# Reshaping a minibinder against a mycobacterial dehydrogenase

Picture a tryptophan on a loop, its broad ring offering a platform for another protein. That was the landmark of our site on the target, a short chain dehydrogenase family protein from Mycobacterium avium complex.

The target sequence: MKSVFITGAGSGMGREGAKLFHAKGWRVGAVDRNDDGLTTLQQELGGDRLWTRAVDVTDKAALDGALADFCSGNAGGGLDMMWNNAGVGESGWFEDVPYDAAMRLVDVNYKAVLTGAYGALPYLKKTPAA

The starting 90-residue minibinder: MLTKEQKEKIVEVILEMPNAQLIALLLGVKTKEELRQVFLKLDSVDDIFELYLKYSGIQFPEDDEEIKKEGVDIMKEVFVNLGISKGIIN

A model of the two together, with the target as the first chain:
């Protein structure tokens, strides 16, 4: 069984991805800082091949713990795909966004990608194709 | 094989993603229209997805081309489905 871990999976593209990977037979780890979207995702998909946890991706320890717990349920303890999708959007575009808001977007979204990328690396190395 | 219209629709879905503003900043462009033109100048939808996925924080096991191909193909379908739900793709 193939596995994917998706951040920001409670809404938007991450949620659509969680549903589609699940429909394709993958085991899905879905995290989001807001529990509401994860709860409705569980109601829609059920408990089979879906693992969820409320996680803020800027909290490295929490994200590392979530990855460890999710991957412990996978064959071989590894991960077939990491998707660092979580981020914040701002209203408008660069020329219409205040400098401080633009800097916050870079700090949150860029750091979240790096945090997840480093956290997932050990598990991407452990997954033989099963 | 893809029409100009199909390429434009995929690009419009990309522009609606939360990370589009970060991608624009990293590519040194300031506006939605400038970012659109960066993607539209690419020759194919595969090149467009390759550029977008480079900034999407997606990782696969090293040297597992079968898993990578399957994951990327599913991601392409996610984009199409999202575009349909947003009314961008008919």
């Amino acid at each position: 069984m193939k596995s994917v871990f998706i951040t920001g999976a409670g809404s938007g593209m991450g949620r659509e991805g969680a549903k589609l990977f699940h429909a394709k037979g993958w085991r899905v780890g879905a995290v989001d800082r807001n529990d509401d979207g994860l709860t409705t995702l569980q109601q829609e998909l059920g408990g089979d091949r879906l693992w969820t946890r409320a996680v803020d991706v800027t909290d490295k320890a929490a994200l590392d713990g979530a990855l460890a717990d999710f991957c412990s349920g996978n064959a071989g303890g590894g991960l077939d795909m990491m998707w660092n999708n979580a981020g914040v959007g701002e209203s408008g575009w660069f020329e219409d966004v205040p400098y401080d808001a633009a800097m916050r977007l870079v700090d949150v979204n860029y750091k979240a990608v790096l945090t997840g990328a480093y956290g997932a690396l050990p598990y991407l190395k452990k997954t033989p194709a099963a | 094989m893809l029409t100009k219209e199909q390429k434009e629709k995929i690009v419009e879905v990309i522009l609606e993603m939360p990370n589009a503003q970060l991608i624009a900043l990293l590519l040194g462009v300031k506006t939605k229209e400038e970012l659109r033109q960066v993607f539209l100048k690419l020759d194919s939808v595969d090149d467009i997805f390759e550029l977008y996925l480079k900034y999407s924080g997606i990782q696969f096991p090293e040297d597992d081309e079968e898993i990578k191909k399957e994951g990327v193909d599913i991601m392409k379908e996610v984009f199409v489905n999202l575009g349909i739900s947003k009314g961008i793709i008919n």

Every structure and outcome here was computed, so the verdicts reflect predictions and no affinity was measured.

That tryptophan was target W93, and binder helices 2 and 3 gathered around it. Binder residues 57 to 59 formed a strand alongside target M81 to N84, while binder helix 5 lay across target M13 to W26. Each candidate was compared with the template, the best design so far, and its changes were carried forward only if it did better.

## L22->A, K32->E and G57->S

Our first candidate combined L22->A, K32->E and G57->S, and the predicted effect was negative. In helix 2, leucine had covered target L105, V106, N109 and Y110, whereas alanine reached only N109. Binder E32 added a hydrogen bond to target W93, and S57 kept the strand paired with target N84. The lost packing may have outweighed the new bond.

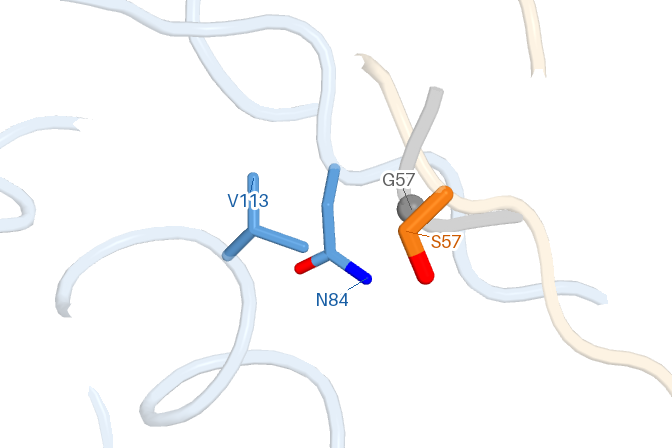
Binder G57->S beside target N84 and V113, with the old side chain gray, the new one orange and target residues blue. Here and below, any dashes link polar atoms that lie close in one sampled model; some don't hold up in repeat predictions, and the text doesn't count them.

## A20->V, I67->R and G71->I

Together, A20->V, I67->R and G71->I were predicted to diminish binding. Valine still leaned on target W93. In helix 5, arginine formed a salt bridge with target D80, and isoleucine pressed against target W26 and M81, which glycine had only grazed. But binder E70 lost its hydrogen bond to W26, perhaps through crowding.

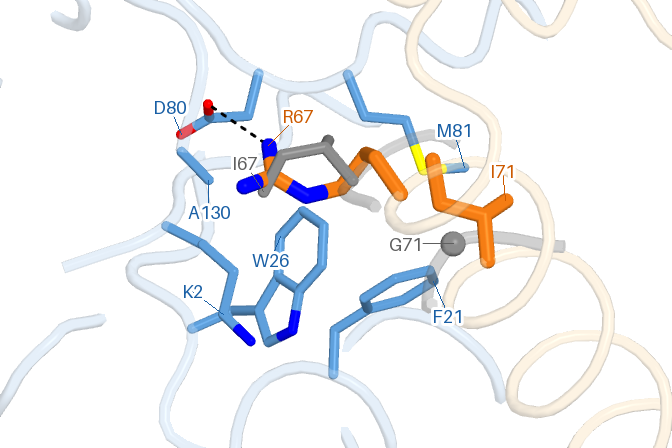
Binder I67->R and G71->I with target K2, F21, W26, D80 and M81.

## L25->R, Q59->E and E77->Y

With L25->R, Q59->E and E77->Y, predicted binding was about unchanged. Arginine took over leucine's contact with target F94. Glutamate kept the backbone pairing with target M82 but lost glutamine's other interactions, and tyrosine gave up a salt bridge to target K24. The contacts don't explain why this cost so little.

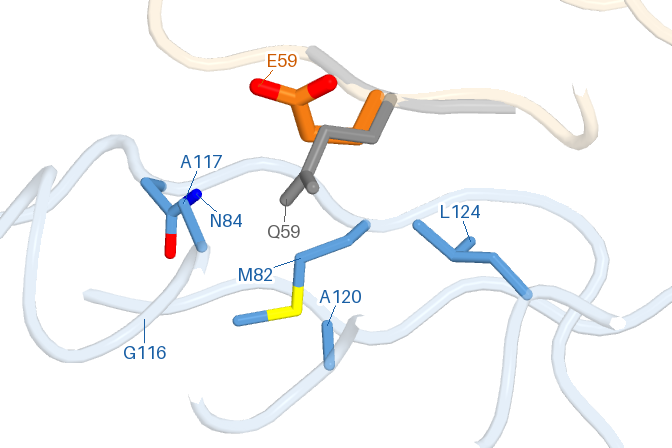
Binder Q59->E with target M82, N84, A117 and L124.

## L22->N, G57->D and V78->A

The combination of L22->N, G57->D and V78->A was predicted to boost binding, and it became the template. Asparagine traded leucine's broad packing for a hydrogen bond to target N109. Aspartate preserved the strand pairing while adding a side-chain hydrogen bond to target N84 and packing against V113. In helix 5, alanine touched target E16 and L20 but withdrew from M13 and G17.

Polar partners for the target's asparagines make chemical sense, as does a small residue where helices meet closely. Still, we couldn't credit any single change.

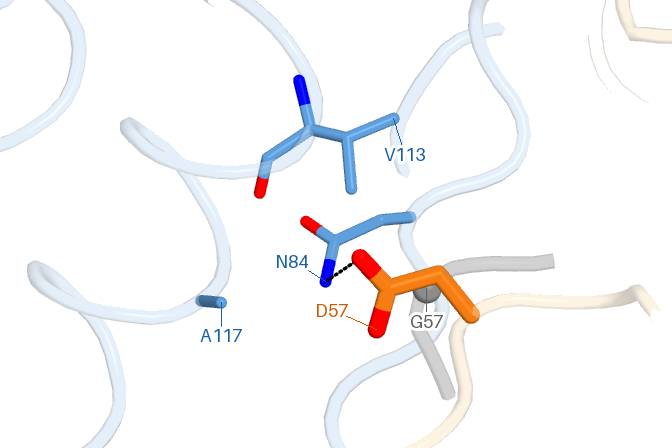
Binder G57->D with target N84, V113 and A117.

## N22->Q and A78->T

Next came N22->Q and A78->T, whose predicted effect was negative. Glutamine is only one carbon longer than asparagine, yet it lost the hydrogen bond to target N109 and found no lasting partner. Threonine shifted from target L20 toward M13 and G17. Both positions may be sensitive to size.

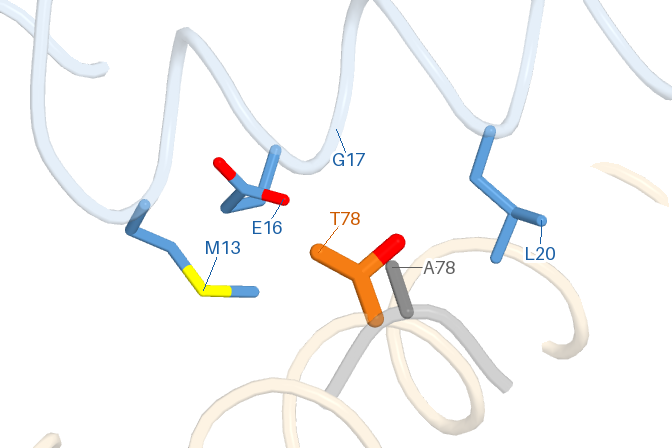
Binder A78->T with target M13, E16, G17 and L20.

## D57->S and G71->A

Pairing D57->S with G71->A was predicted to diminish binding. Serine reproduced aspartate's contacts with target N84 and V113, and alanine settled against target F21 and W26. Binder Q59, however, lost its side-chain contact with target M82 and its hydrogen bond to the backbone of A117. Either change might have nudged the strand.

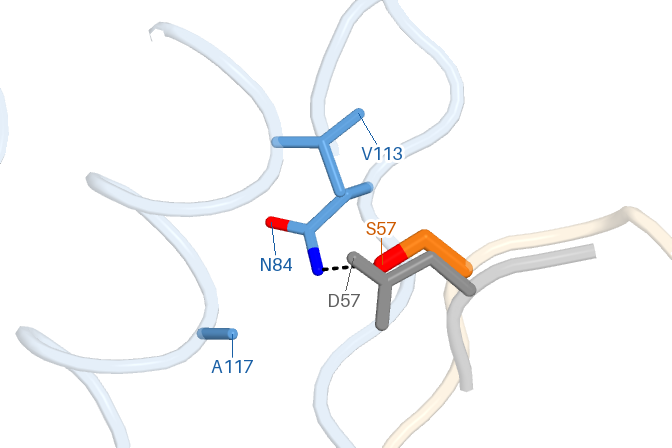
Binder D57->S with target N84, V113 and A117.

## L25->N and I74->L

For L25->N and I74->L, the predicted effect was neutral. Asparagine let go of target V106, suggesting that this helix 2 contact was dispensable. Leucine occupied isoleucine's place among target L20, F21, K24 and W26, a largely greasy patch that apparently accepted either shape.

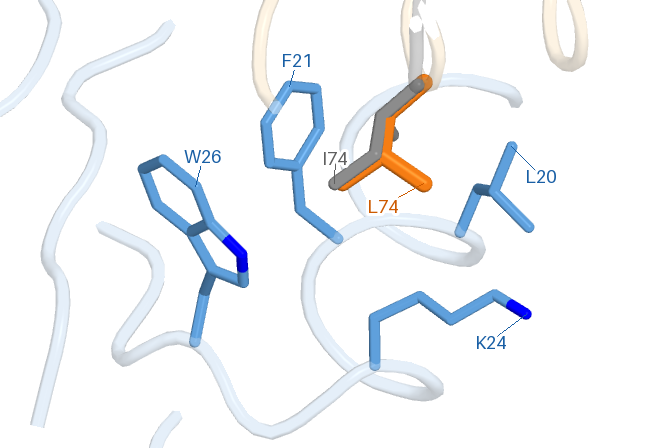
Binder I74->L with target L20, F21, K24 and W26.

## M17->Y, P61->A and E70->D

Making M17->Y, P61->A and E70->D had a strongly negative predicted effect. Tyrosine moved from target M13 to G12. Just past the binder's strand, alanine gained a backbone hydrogen bond with target D80 but lost proline's contact with L124. The shorter aspartate kept the salt bridge to target K2 without the hydrogen bond to W26. With losses in such separate places, the blame may have been shared.

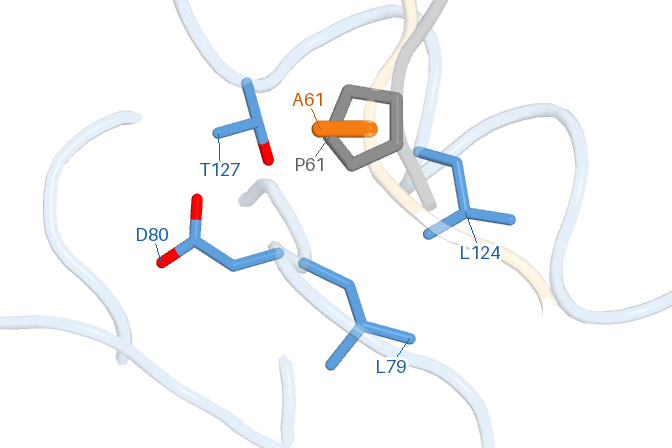
Binder P61->A with target L79, D80 and L124.

## Q6->E and A78->L

Q6->E and A78->L were predicted to diminish binding. Binder position 6, in helix 1, stayed clear of the target. Leucine reached beyond alanine to target G17 and W83, yet distant contacts with target V106 and E95 disappeared. I would infer that extra bulk here changed how the whole binder sat.

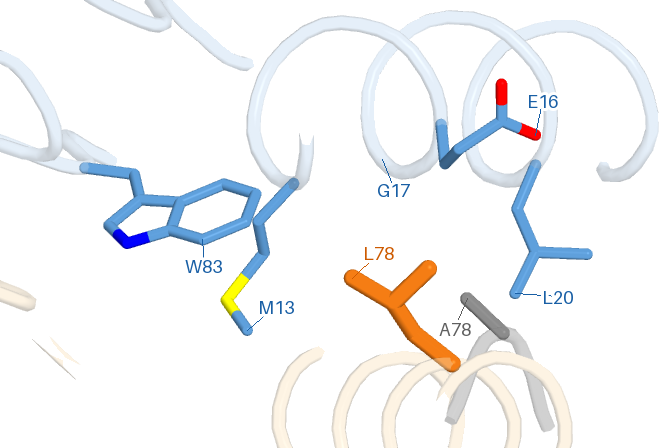
Binder A78->L with target E16, G17, L20 and W83.

## F60->Y, E70->F and L82->K

Predicted binding fell sharply with F60->Y, E70->F and L82->K. Tyrosine loosened the packing on target M81. Phenylalanine at 70 could supply neither the salt bridge to target K2 nor the hydrogen bond to W26. Lysine kept touching target M13 but lost E16, with no salt bridge despite their opposite charges.

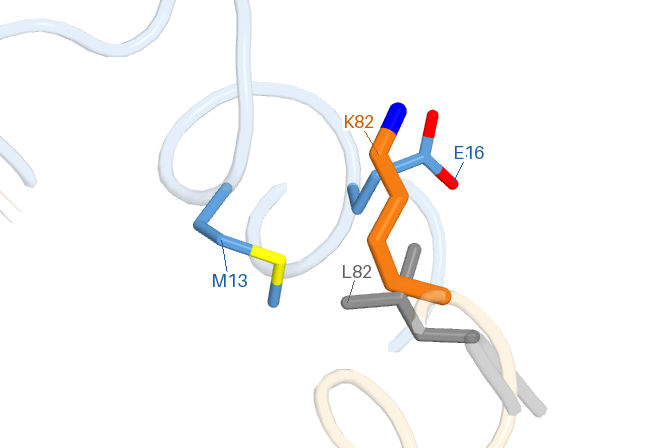
Binder L82->K with target M13 and E16.

## D57->T and G71->A

The predicted effect of D57->T with G71->A was negative. Threonine stayed paired with target N84, though without aspartate's side-chain hydrogen bond, and alanine contacted target F21 and M81. Every replacement of binder G71 had now accompanied a setback. Helix 5 may need glycine's close approach, although that change was never tested alone.

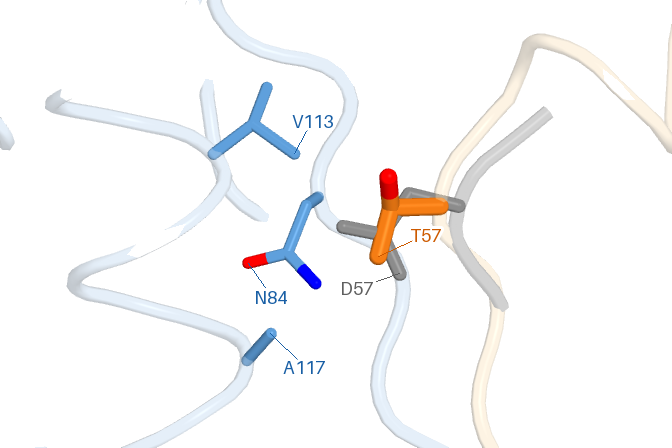
Binder D57->T with target N84, V113 and A117.

## L15->V, N22->Y and P61->S

Together, L15->V, N22->Y and P61->S were predicted to diminish binding greatly. In helix 1, the shorter valine hardly reached target W93. Tyrosine abandoned the hydrogen bond to target N109 and merely brushed Y110. Serine, like alanine before it, bonded to the backbone of target D80 and lost L124. Proline's rigidity may help shape this loop.

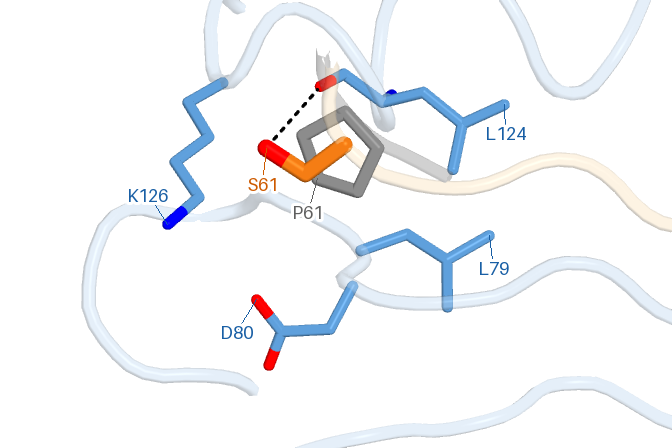
Binder P61->S with target L79, D80 and L124.

## A20->G and L25->F

In helix 2, A20->G and L25->F had a negative predicted effect. Phenylalanine added target F94 to the existing V106 contact, while glycine lost most of the packing on W93. Glycine also tends to destabilize helices, so removing that methyl group may have cost more than the new ring supplied.

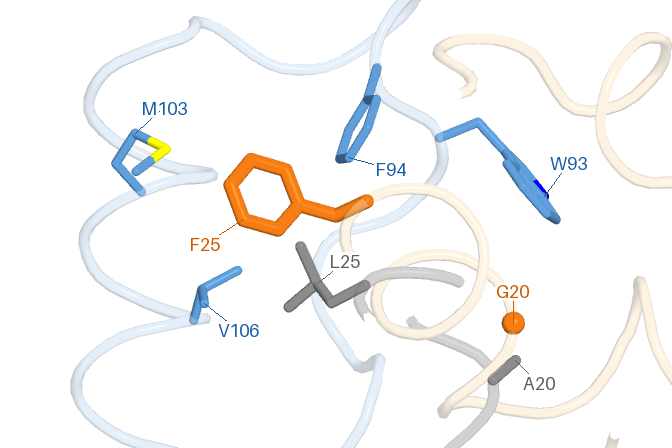
Binder A20->G and L25->F with target W93, F94 and V106.

## K30->Q and I67->K

K30->Q and I67->K left predicted binding essentially level. Binder position 30, in a loop, only skimmed target F94 and E95 either way. Lysine exchanged packing on target K2 and W26 for a salt bridge with D80, plausibly an even trade.

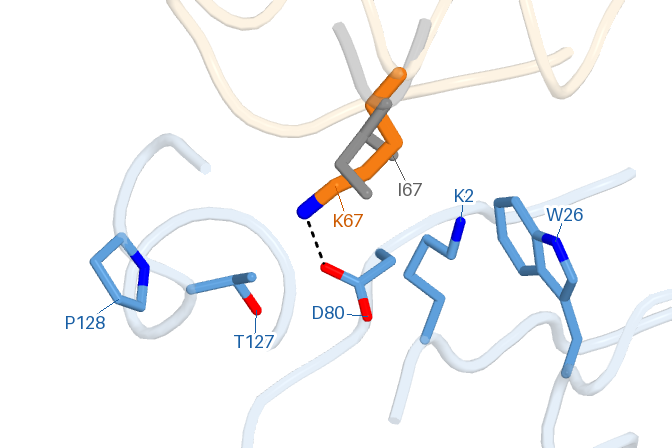
Binder I67->K with target K2, W26 and D80.

## P18->N, Q59->E and M75->Q

With P18->N, Q59->E and M75->Q, the predicted effect was negative. Loop position 18 remained at the fringe of the interface. Glutamate lost glutamine's hydrogen bonds to target N84 and A117. At 75, glutamine retained target W83 but lost F21 and M81. Since Q59->E had been tolerated earlier, I suspect the polar residue on this hydrophobic patch.

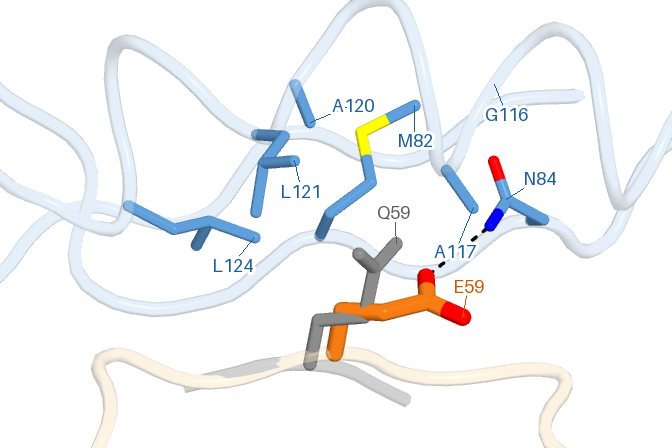
Binder Q59->E with target M82, N84, A117 and L124.

## T31->P and L35->F

The pair T31->P and L35->F was predicted to diminish binding. Proline loosened the loop's contact with target E95, while phenylalanine, in helix 3, rested on target W93 as leucine had. A constrained loop or an oversized ring could have been responsible.

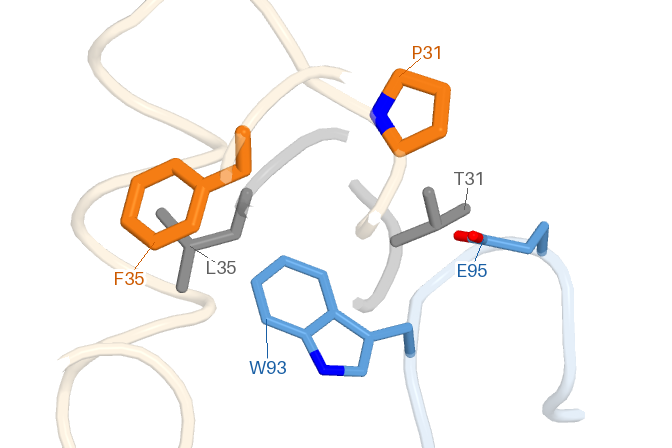
Binder T31->P and L35->F with target W93 and E95.

## V45->I and I58->V

For V45->I and I58->V, the predicted effect was positive, giving us a new template. Binder position 45, in helix 4, had no stable contact with the target before or after. Valine, well suited to a strand, kept isoleucine's packing on target M81 and W83, while binder Q59 actually lost its side-chain hydrogen bonds. The contacts don't account for the gain, which might reflect a better fit within the binder.

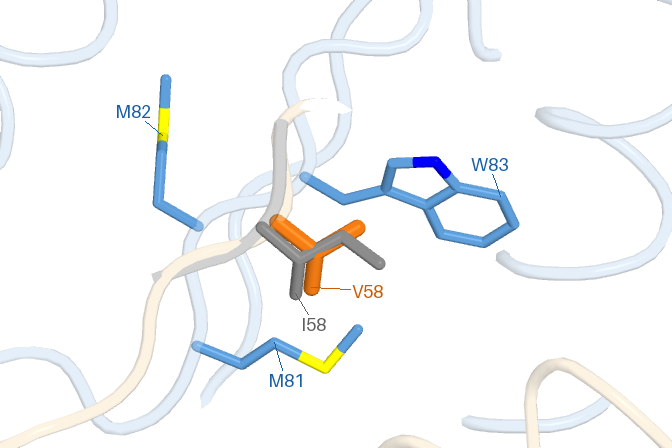
Binder I58->V with target M81, M82 and W83.

## L27->M, L53->V and N81->Q

Against that template, L27->M, L53->V and N81->Q were predicted to diminish binding. Binder positions 27 and 53 made no persistent target contact, and 81 only skirted target E16 and L20. Yet binder P18 lost target A86 and binder Y52 lost target M13, suggesting an indirect effect through the fold.

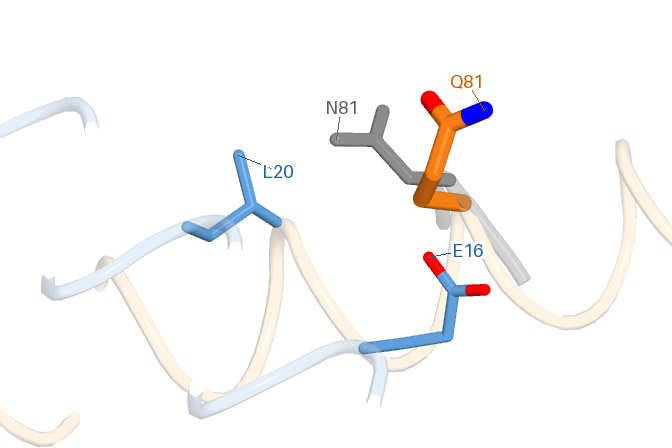
Binder N81->Q with target E16 and L20.

## L15->V, L27->M and N81->Q

Combining L15->V, L27->M and N81->Q gave a large negative predicted effect. Leucine and valine alike only grazed target W93, M27 stayed off the interface, and Q81 just brushed target E16. This candidate differed from the previous one only in shortening L15 instead of L53, so binder L15 seemed the more important, perhaps as internal support.

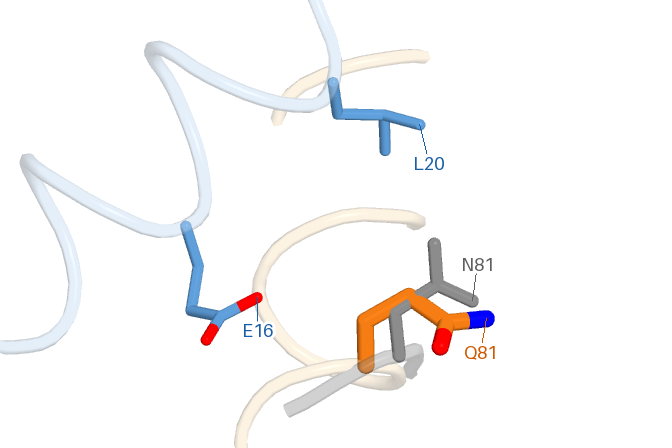
Binder N81->Q beside target E16 and L20.

## The resulting design

The best design carried L22->N, V45->I, G57->D, I58->V and V78->A. It was predicted to bind far better than the start, with a confidently modelled interface.

Its sequence: MLTKEQKEKIVEVILEMPNAQNIALLLGVKTKEELRQVFLKLDSIDDIFELYLKYSDVQFPEDDEEIKKEGVDIMKEAFVNLGISKGIIN

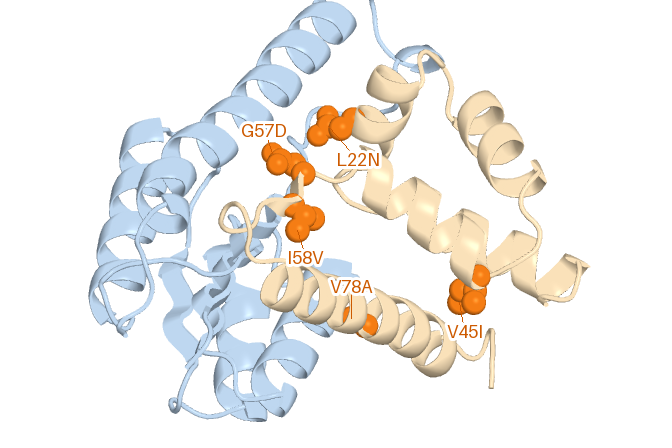
The final complex, with the target pale blue, the binder pale orange and side chains that differ from the start as orange spheres.

## What this target wants

So what did the predictions favor? Because changes came in groups, these preferences are inferences. At the center, they favored a binder strand paired with target M82 and N84, with aspartate at 57 and a compact hydrophobic valine at 58, followed by F60 and P61.

Along helix 5, they favored hydrophobic residues at binder 74 and 75 against target F21 and its neighbors, and leucine at 82 against target M13. Binder 70 did best as glutamate, long enough to engage both target K2 and W26. Small residues suited the close approaches, glycine at binder 71 and alanine at 78.

Around target W93, the predictions favored modest nonpolar side chains, binder A20 and L35, with L15 left intact. Nearby, asparagine at binder 22 supplied a partner for target N109. Binder positions 25, 30 and 67 allowed some variety.

The changes to avoid, on these predictions, were added bulk at binder 71 or 78, a polar residue at 75, a shorter side chain at 15, and replacement of P61 or E70. Extra contacts alone were a poor guide, since a local gain often came with a loss elsewhere on the interface.